Scientist: The target is a bacterial helix-turn-helix domain protein: MISQMQYPPSRDDEELAMASSRSIARIVSSKSDSPLSLRVSTQNGDETVVSVPASAFKLLGDILNEMAKGNAVTLIPVHAELTTQQAAELLGVSRPFIVEQLEKGNIPFRKVGTHRRVLFRDLMEYKRSMDRKRLESLDELAAEAQKLGLGY

The starting design is an 89-residue minibinder: GDDDDDDRKKKKKLRKELRKILKEFEKDLKEWRRLIDIPPEHLYEKGDDDDDDDDDDELEYLFQLQKQIEKKLSKLEKELQKIIKQLKQ

How does it sit?

Colleague: Its two helices lie along the target's helical stretch from D131 to L148. From the first, L18, L22, F25, L29 and W32 cover target residues including L135, L138, A142 and A145. From the second, L80 and I84 meet the target's L141 and A145, while F63 reaches its L90. The structures and every effect on binding come from computation, not experiment.

Scientist: Can you tell me whether P40E/E70D damages the interface?

Colleague: No, it is predicted to benefit binding. In the binder's loop, P40 rests on the target's R128, whereas E40 lies against M124. On the second helix, E70 sits near the target's like-charged D131, while the shorter D70 forms a salt bridge with R134. Trading repulsion for attraction plausibly helps, but the binder also shifts, adding hydrophobic contacts through its L59 and F63, so neither mutation gets sole credit. This mutant becomes the parent sequence.

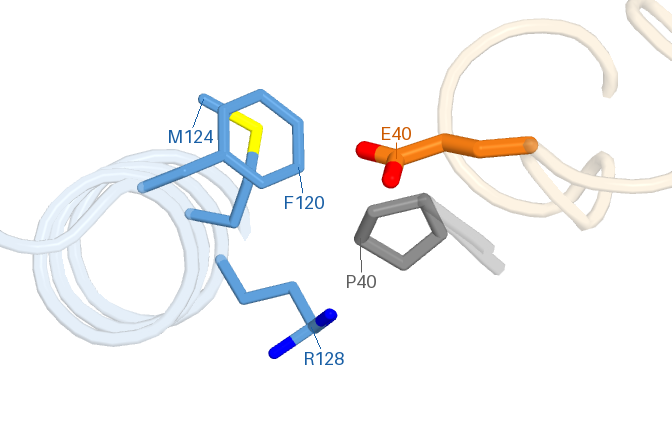
P40E with target residues F120, M124 and R128; in close-ups, the old side chain is gray, the new one orange and the target's residues blue. The close-ups each come from a single predicted structure, whose polar contacts are dashed; the text follows the consensus of the predictions, so the two can differ.

Scientist: Suppose I claim L18F/E40I binds better than the parent sequence. Do you agree?

Colleague: I disagree; it is predicted to bind far worse, with no reliable placement on the target. The parent's L18, on the first helix, fits against the target's A145 and L148, where a ring may be too bulky. Removing the loop's charge beside the target's M124 could also matter.

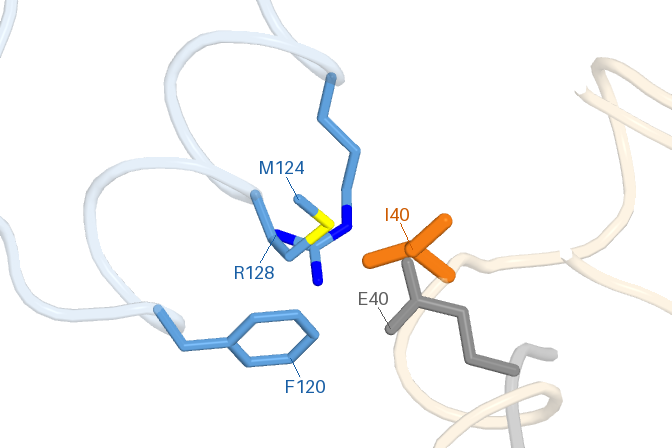
E40I laid onto the parent's pose, with target residues F120, M124 and R128.

Scientist: Could I36T/L43I boost affinity?

Colleague: No, it is predicted to reduce binding sharply. I36, on the first helix, leans on the target's D131, which the smaller, polar threonine only grazes. The previously unengaged loop position 43 gains the target's P77 and V78, but the binder moves, its F63 leaving L91 and its Q66 losing a hydrogen bond to K127. The gains apparently fail to compensate.

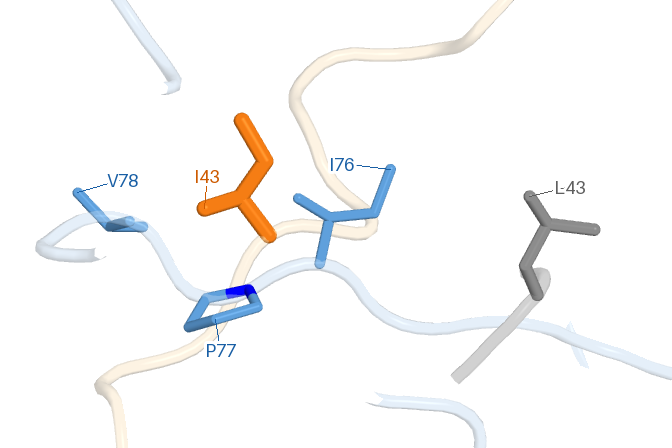
L43I with target residues I76, P77 and V78, the old binder laid onto the new pose.

Scientist: Would you expect L29I/R33H to destabilise the complex?

Colleague: Yes, the predicted effect is severe, and no dependable binding arrangement emerges. On the parent's first helix, L29 touches the target's L138, and R33 lies along L135 while pairing with D139. Histidine is shorter and mostly neutral, and isoleucine branches close to the backbone, so either could spoil that fit.

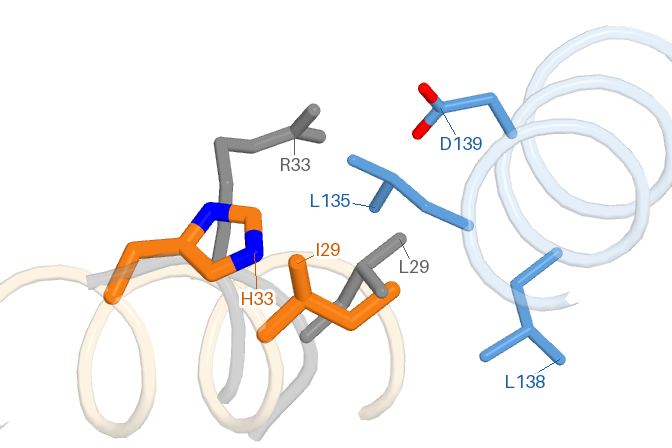
L29I/R33H laid onto the parent's pose, with target residues L135, L138 and D139.

Scientist: Does L22I/D70N harm the interface?

Colleague: Yes, modelled binding suffers badly. The mutant's position is too uncertain to read new contacts from. The parent's L22 nestles against the target's A142, A145 and Q146, and isoleucine has a different shape. Asparagine lacks the charge that D70 offers the target's R134. Either loss might be responsible.

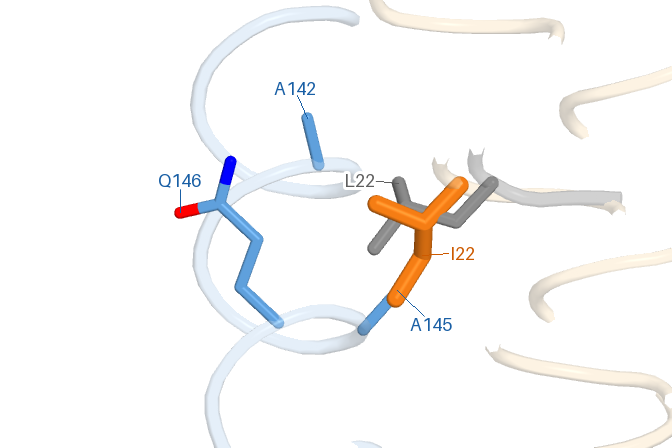
L22I laid onto the parent's pose, with target residues A142, A145 and Q146.

Scientist: My claim is that E26L/E40K beats the parent sequence. Agree or disagree?

Colleague: Disagree; predicted binding is much weaker, with no convincing docked structure. Leucine cannot make the hydrogen bond from the first helix's E26 to the target's Q146, and lysine reverses the loop's charge beside the target's M124. Their effects can't be separated here.

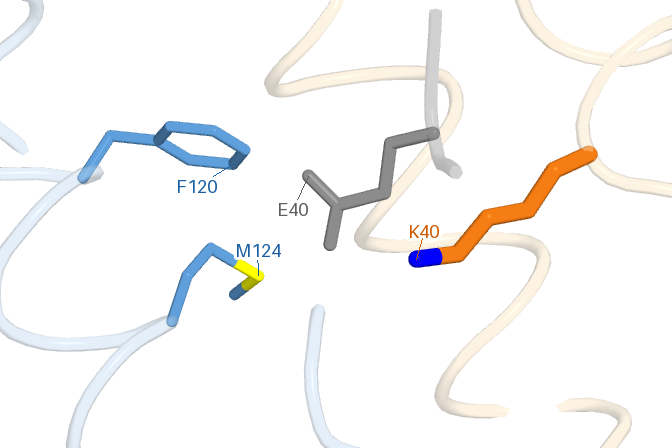
E40K laid onto the parent's pose, with target residues F120 and M124.

Scientist: Might R33F/E40L strengthen binding?

Colleague: No, it is expected to weaken it greatly, leaving the binder's placement unresolved. Phenylalanine might cover the target's L135, but cannot replace R33's salt bridge to D139. Both mutants lacking that arginine fare poorly, although each carries a second change, here a leucine replacing the loop's glutamate.

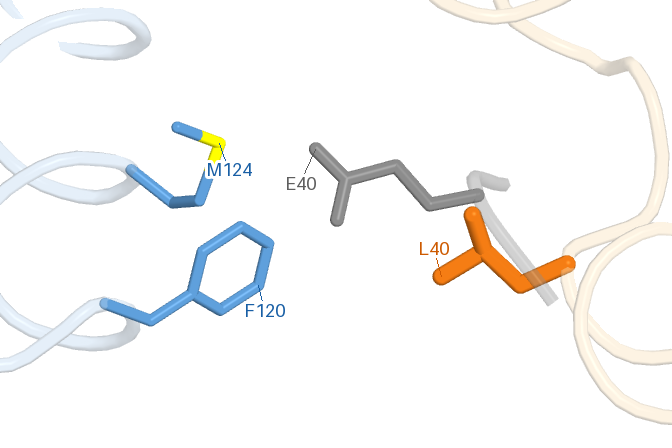
E40L laid onto the parent's pose, with target residues F120 and M124.

Scientist: Should W32F/K67N make the complex less stable?

Colleague: No, the complex is predicted to be stabilised. On the first helix, F32 keeps tryptophan's contacts with the target's R134, L135 and L138, dropping D131. On the second, K67 hydrogen-bonds to the backbone of the target's G92, while N67 bonds to that of L91. The binder resettles, and its F25 gains the target's L141. Smaller side chains may allow closer seating, though either could be doing the work. This is now the parent sequence.

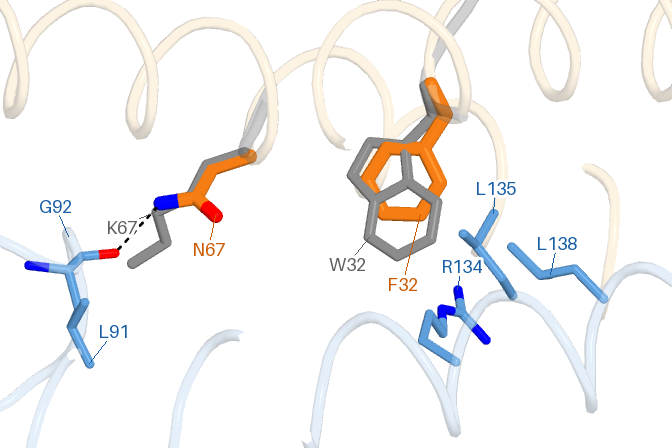
W32F/K67N with target residues L91, G92, R134, L135 and L138, the old binder laid onto the new pose.

Scientist: Is L43I/F63M damaging to the interface?

Colleague: Yes, binding is expected to suffer. F63, on the second helix, spans the target's L90, L91, M124 and K127, while methionine keeps only L90 and K127. The binder shifts, with its F25 leaving L141 and its F32 leaving L138. Position 43 makes no lasting contact either way, so I suspect the missing ring, without proof.

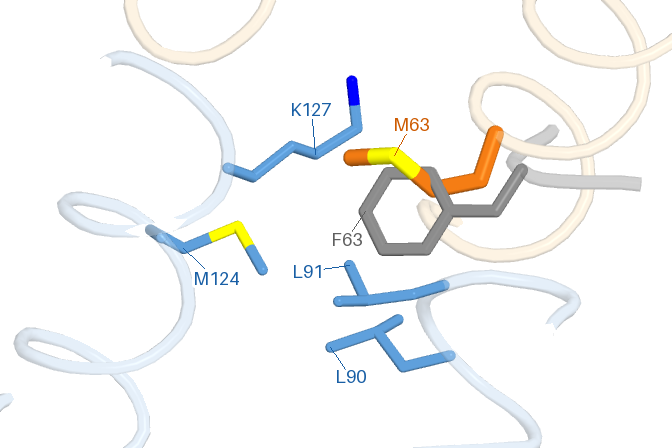
F63M with target residues L90, L91, M124 and K127.

Scientist: I propose that L80N/K88L is a better binder. Agreed?

Colleague: No, it is predicted to be far worse and finds no trustworthy pose. On the parent's second helix, L80 covers the target's L141 and K88 pairs with E144. The mutant puts a polar group at the greasy contact and a greasy one at the charged contact, both plausible mismatches.

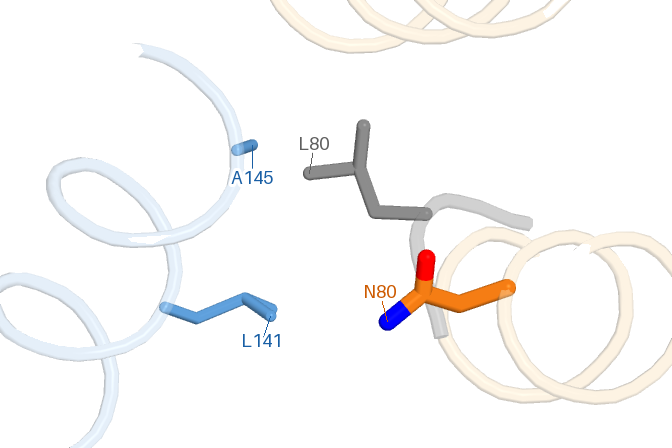
L80N laid onto the parent's pose, with target residues L141 and A145.

Scientist: Could L22F/E41Y raise affinity?

Colleague: No, computed binding stays about level. F22 keeps leucine's contacts with the target's A142, A145 and Q146. In the loop, E41 only brushes the target's T74 and I76, whereas tyrosine rests on both, reaches M124 and hydrogen-bonds to R128. However, the binder's E40, which pairs with R128 in the current parent, loses that bridge and nears the target's acidic E66. Gains and losses may cancel, and the parent stays.

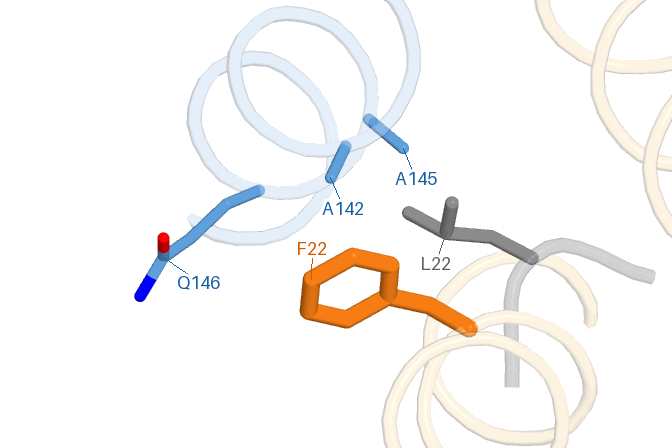
L22F with target residues A142, A145 and Q146.

Scientist: Do you expect L43R/Y44D to loosen the complex?

Colleague: Yes, it is predicted to be strongly destabilised. Loop position 43 has no persistent contact before or after, and Y44 merely skims the target's T74, L75 and I76, which aspartate leaves. The binder shifts, but these contacts don't explain so large a drop.

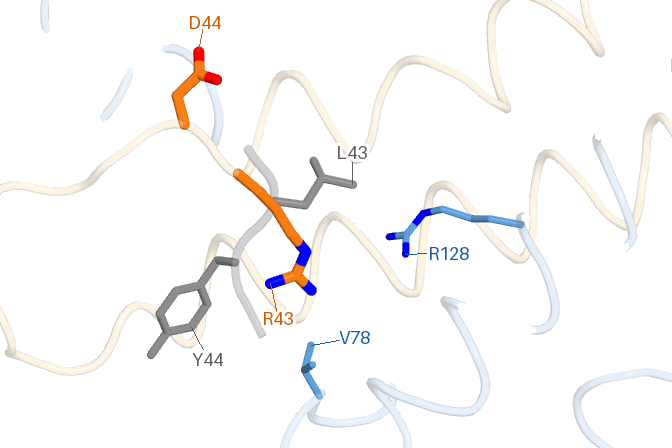
L43R/Y44D with target residues V78 and R128, the old binder laid onto the new pose.

Scientist: Would L18P/L73F hurt the interface?

Colleague: Yes, predicted binding suffers greatly, and no credible complex emerges. Proline removes the leucine facing the target's A145 and L148, and lacks the backbone NH that the first helix needs. That is my main suspect, though enlarging L73, on the second helix at the fringe of the target's R134 and L138, could also cause crowding.

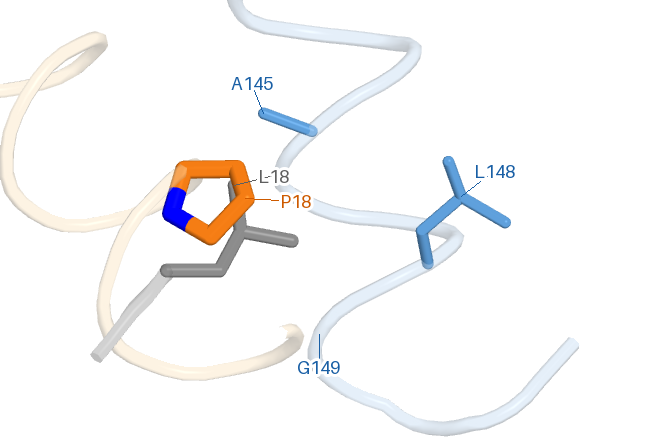
L18P laid onto the parent's pose, with target residues A145, L148 and G149.

Scientist: Say I claim E26R/L59Y outperforms the parent sequence. Do you agree?

Colleague: I disagree; it is predicted to bind worse. R26 hydrogen-bonds to the target's Q146, which E26 hardly reaches in this parent. But L59, on the second helix, touches the target's L90 and F120, and tyrosine keeps only F120. The binder's F25, F32 and E60 also lose contacts as it moves. Lost packing seems to outweigh the new bond.

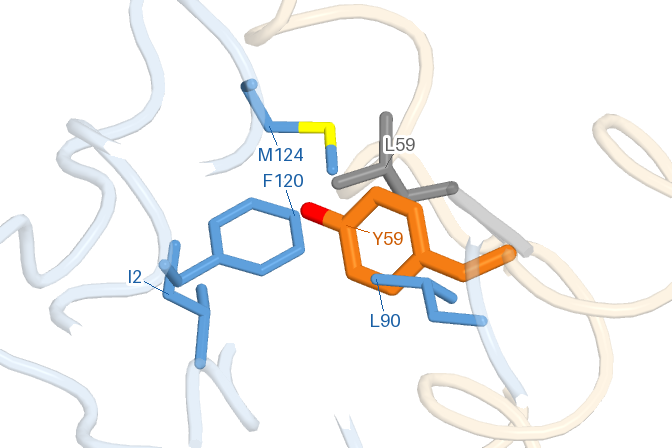
L59Y with target residues I2, L90, F120 and M124.

Scientist: Can R15F/L22F improve affinity?

Colleague: No, predicted binding falls drastically, with no well-defined pose. The parent's R15, on the first helix, hydrogen-bonds to the backbone of the target's L148 and lies against G151. A phenyl ring cannot make that bond. Since L22F is tolerated alongside E41Y, suspicion falls on R15F, though it never appears alone.

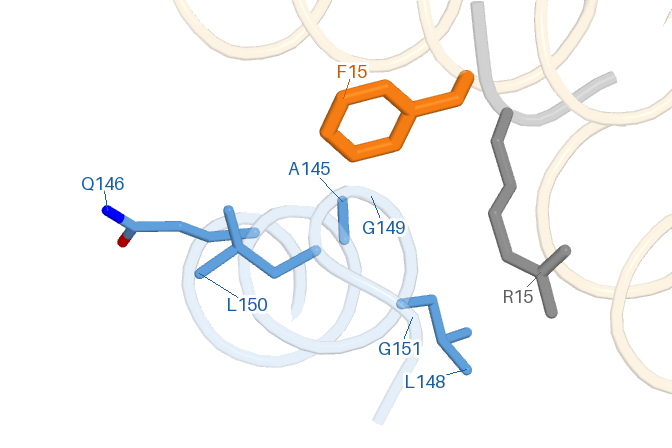
R15F laid onto the parent's pose, with target residues A145, Q146, L148, G149, L150 and G151.

Scientist: Would you expect E40K/E58D to destabilise the complex?

Colleague: No, modelled stability stays about the same. K40 gives up the salt bridge to the target's R128, and position 58, on the second helix, stays clear of the target with either acid. That bridge therefore seems dispensable, which points towards E26L in the earlier E26L/E40K mutant, although its parent differs. The parent sequence is kept.

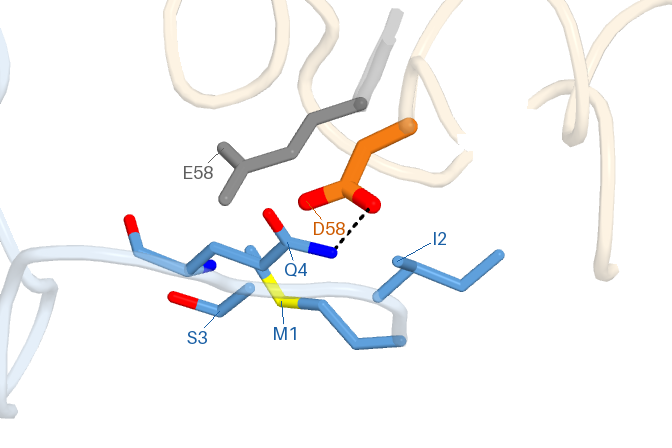
E58D with target residues M1, I2, S3 and Q4.

Scientist: Which design comes out best overall?

Colleague: The one carrying W32F/P40E/K67N/E70D, with a confidently modelled interface and far better predicted binding than the start: GDDDDDDRKKKKKLRKELRKILKEFEKDLKEFRRLIDIPEEHLYEKGDDDDDDDDDDELEYLFQLQNQIDKKLSKLEKELQKIIKQLKQ

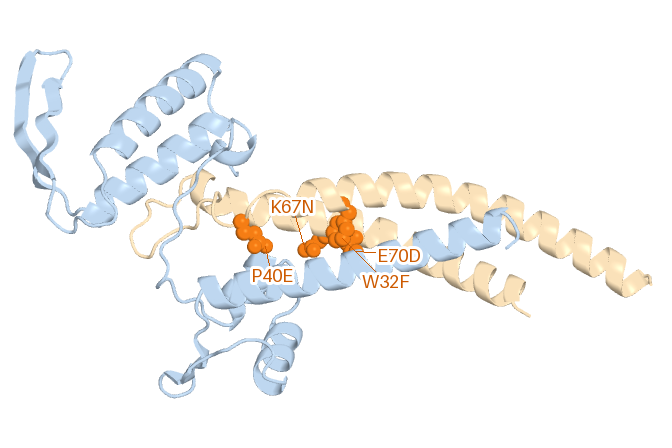
The final complex, with the target pale blue, the binder pale orange and side chains that differ from the start as orange spheres.

Scientist: So what does this target want from a binder?

Colleague: The predictions favor a hydrophobic face along the target's L135, L138, L141, A145 and L148, supplied by the binder's L18, L22, F25, L29, F32, I36, L80 and I84. Position 22 appears to accept phenylalanine too. A second patch, around the target's L90, L91, F120 and M124, suits leucine at binder position 59 and an aromatic ring at 63.

Around these, they favor matched polar partners: the binder's D70 and E77 for the target's R134, R33 for D139, K88 for E144, and R15 and N67 for backbone hydrogen bonds. The charge at binder position 40 seems to matter little in the final design.

They argue against proline within a helix, polar or β-branched replacements for the packing leucines, and hydrophobic replacements for R15, R33 or K88. Extra loop contacts bring no predicted gain by themselves here, and loop residues with little contact are not necessarily safe to change. Because all mutations come in pairs, each single-position preference remains an inference.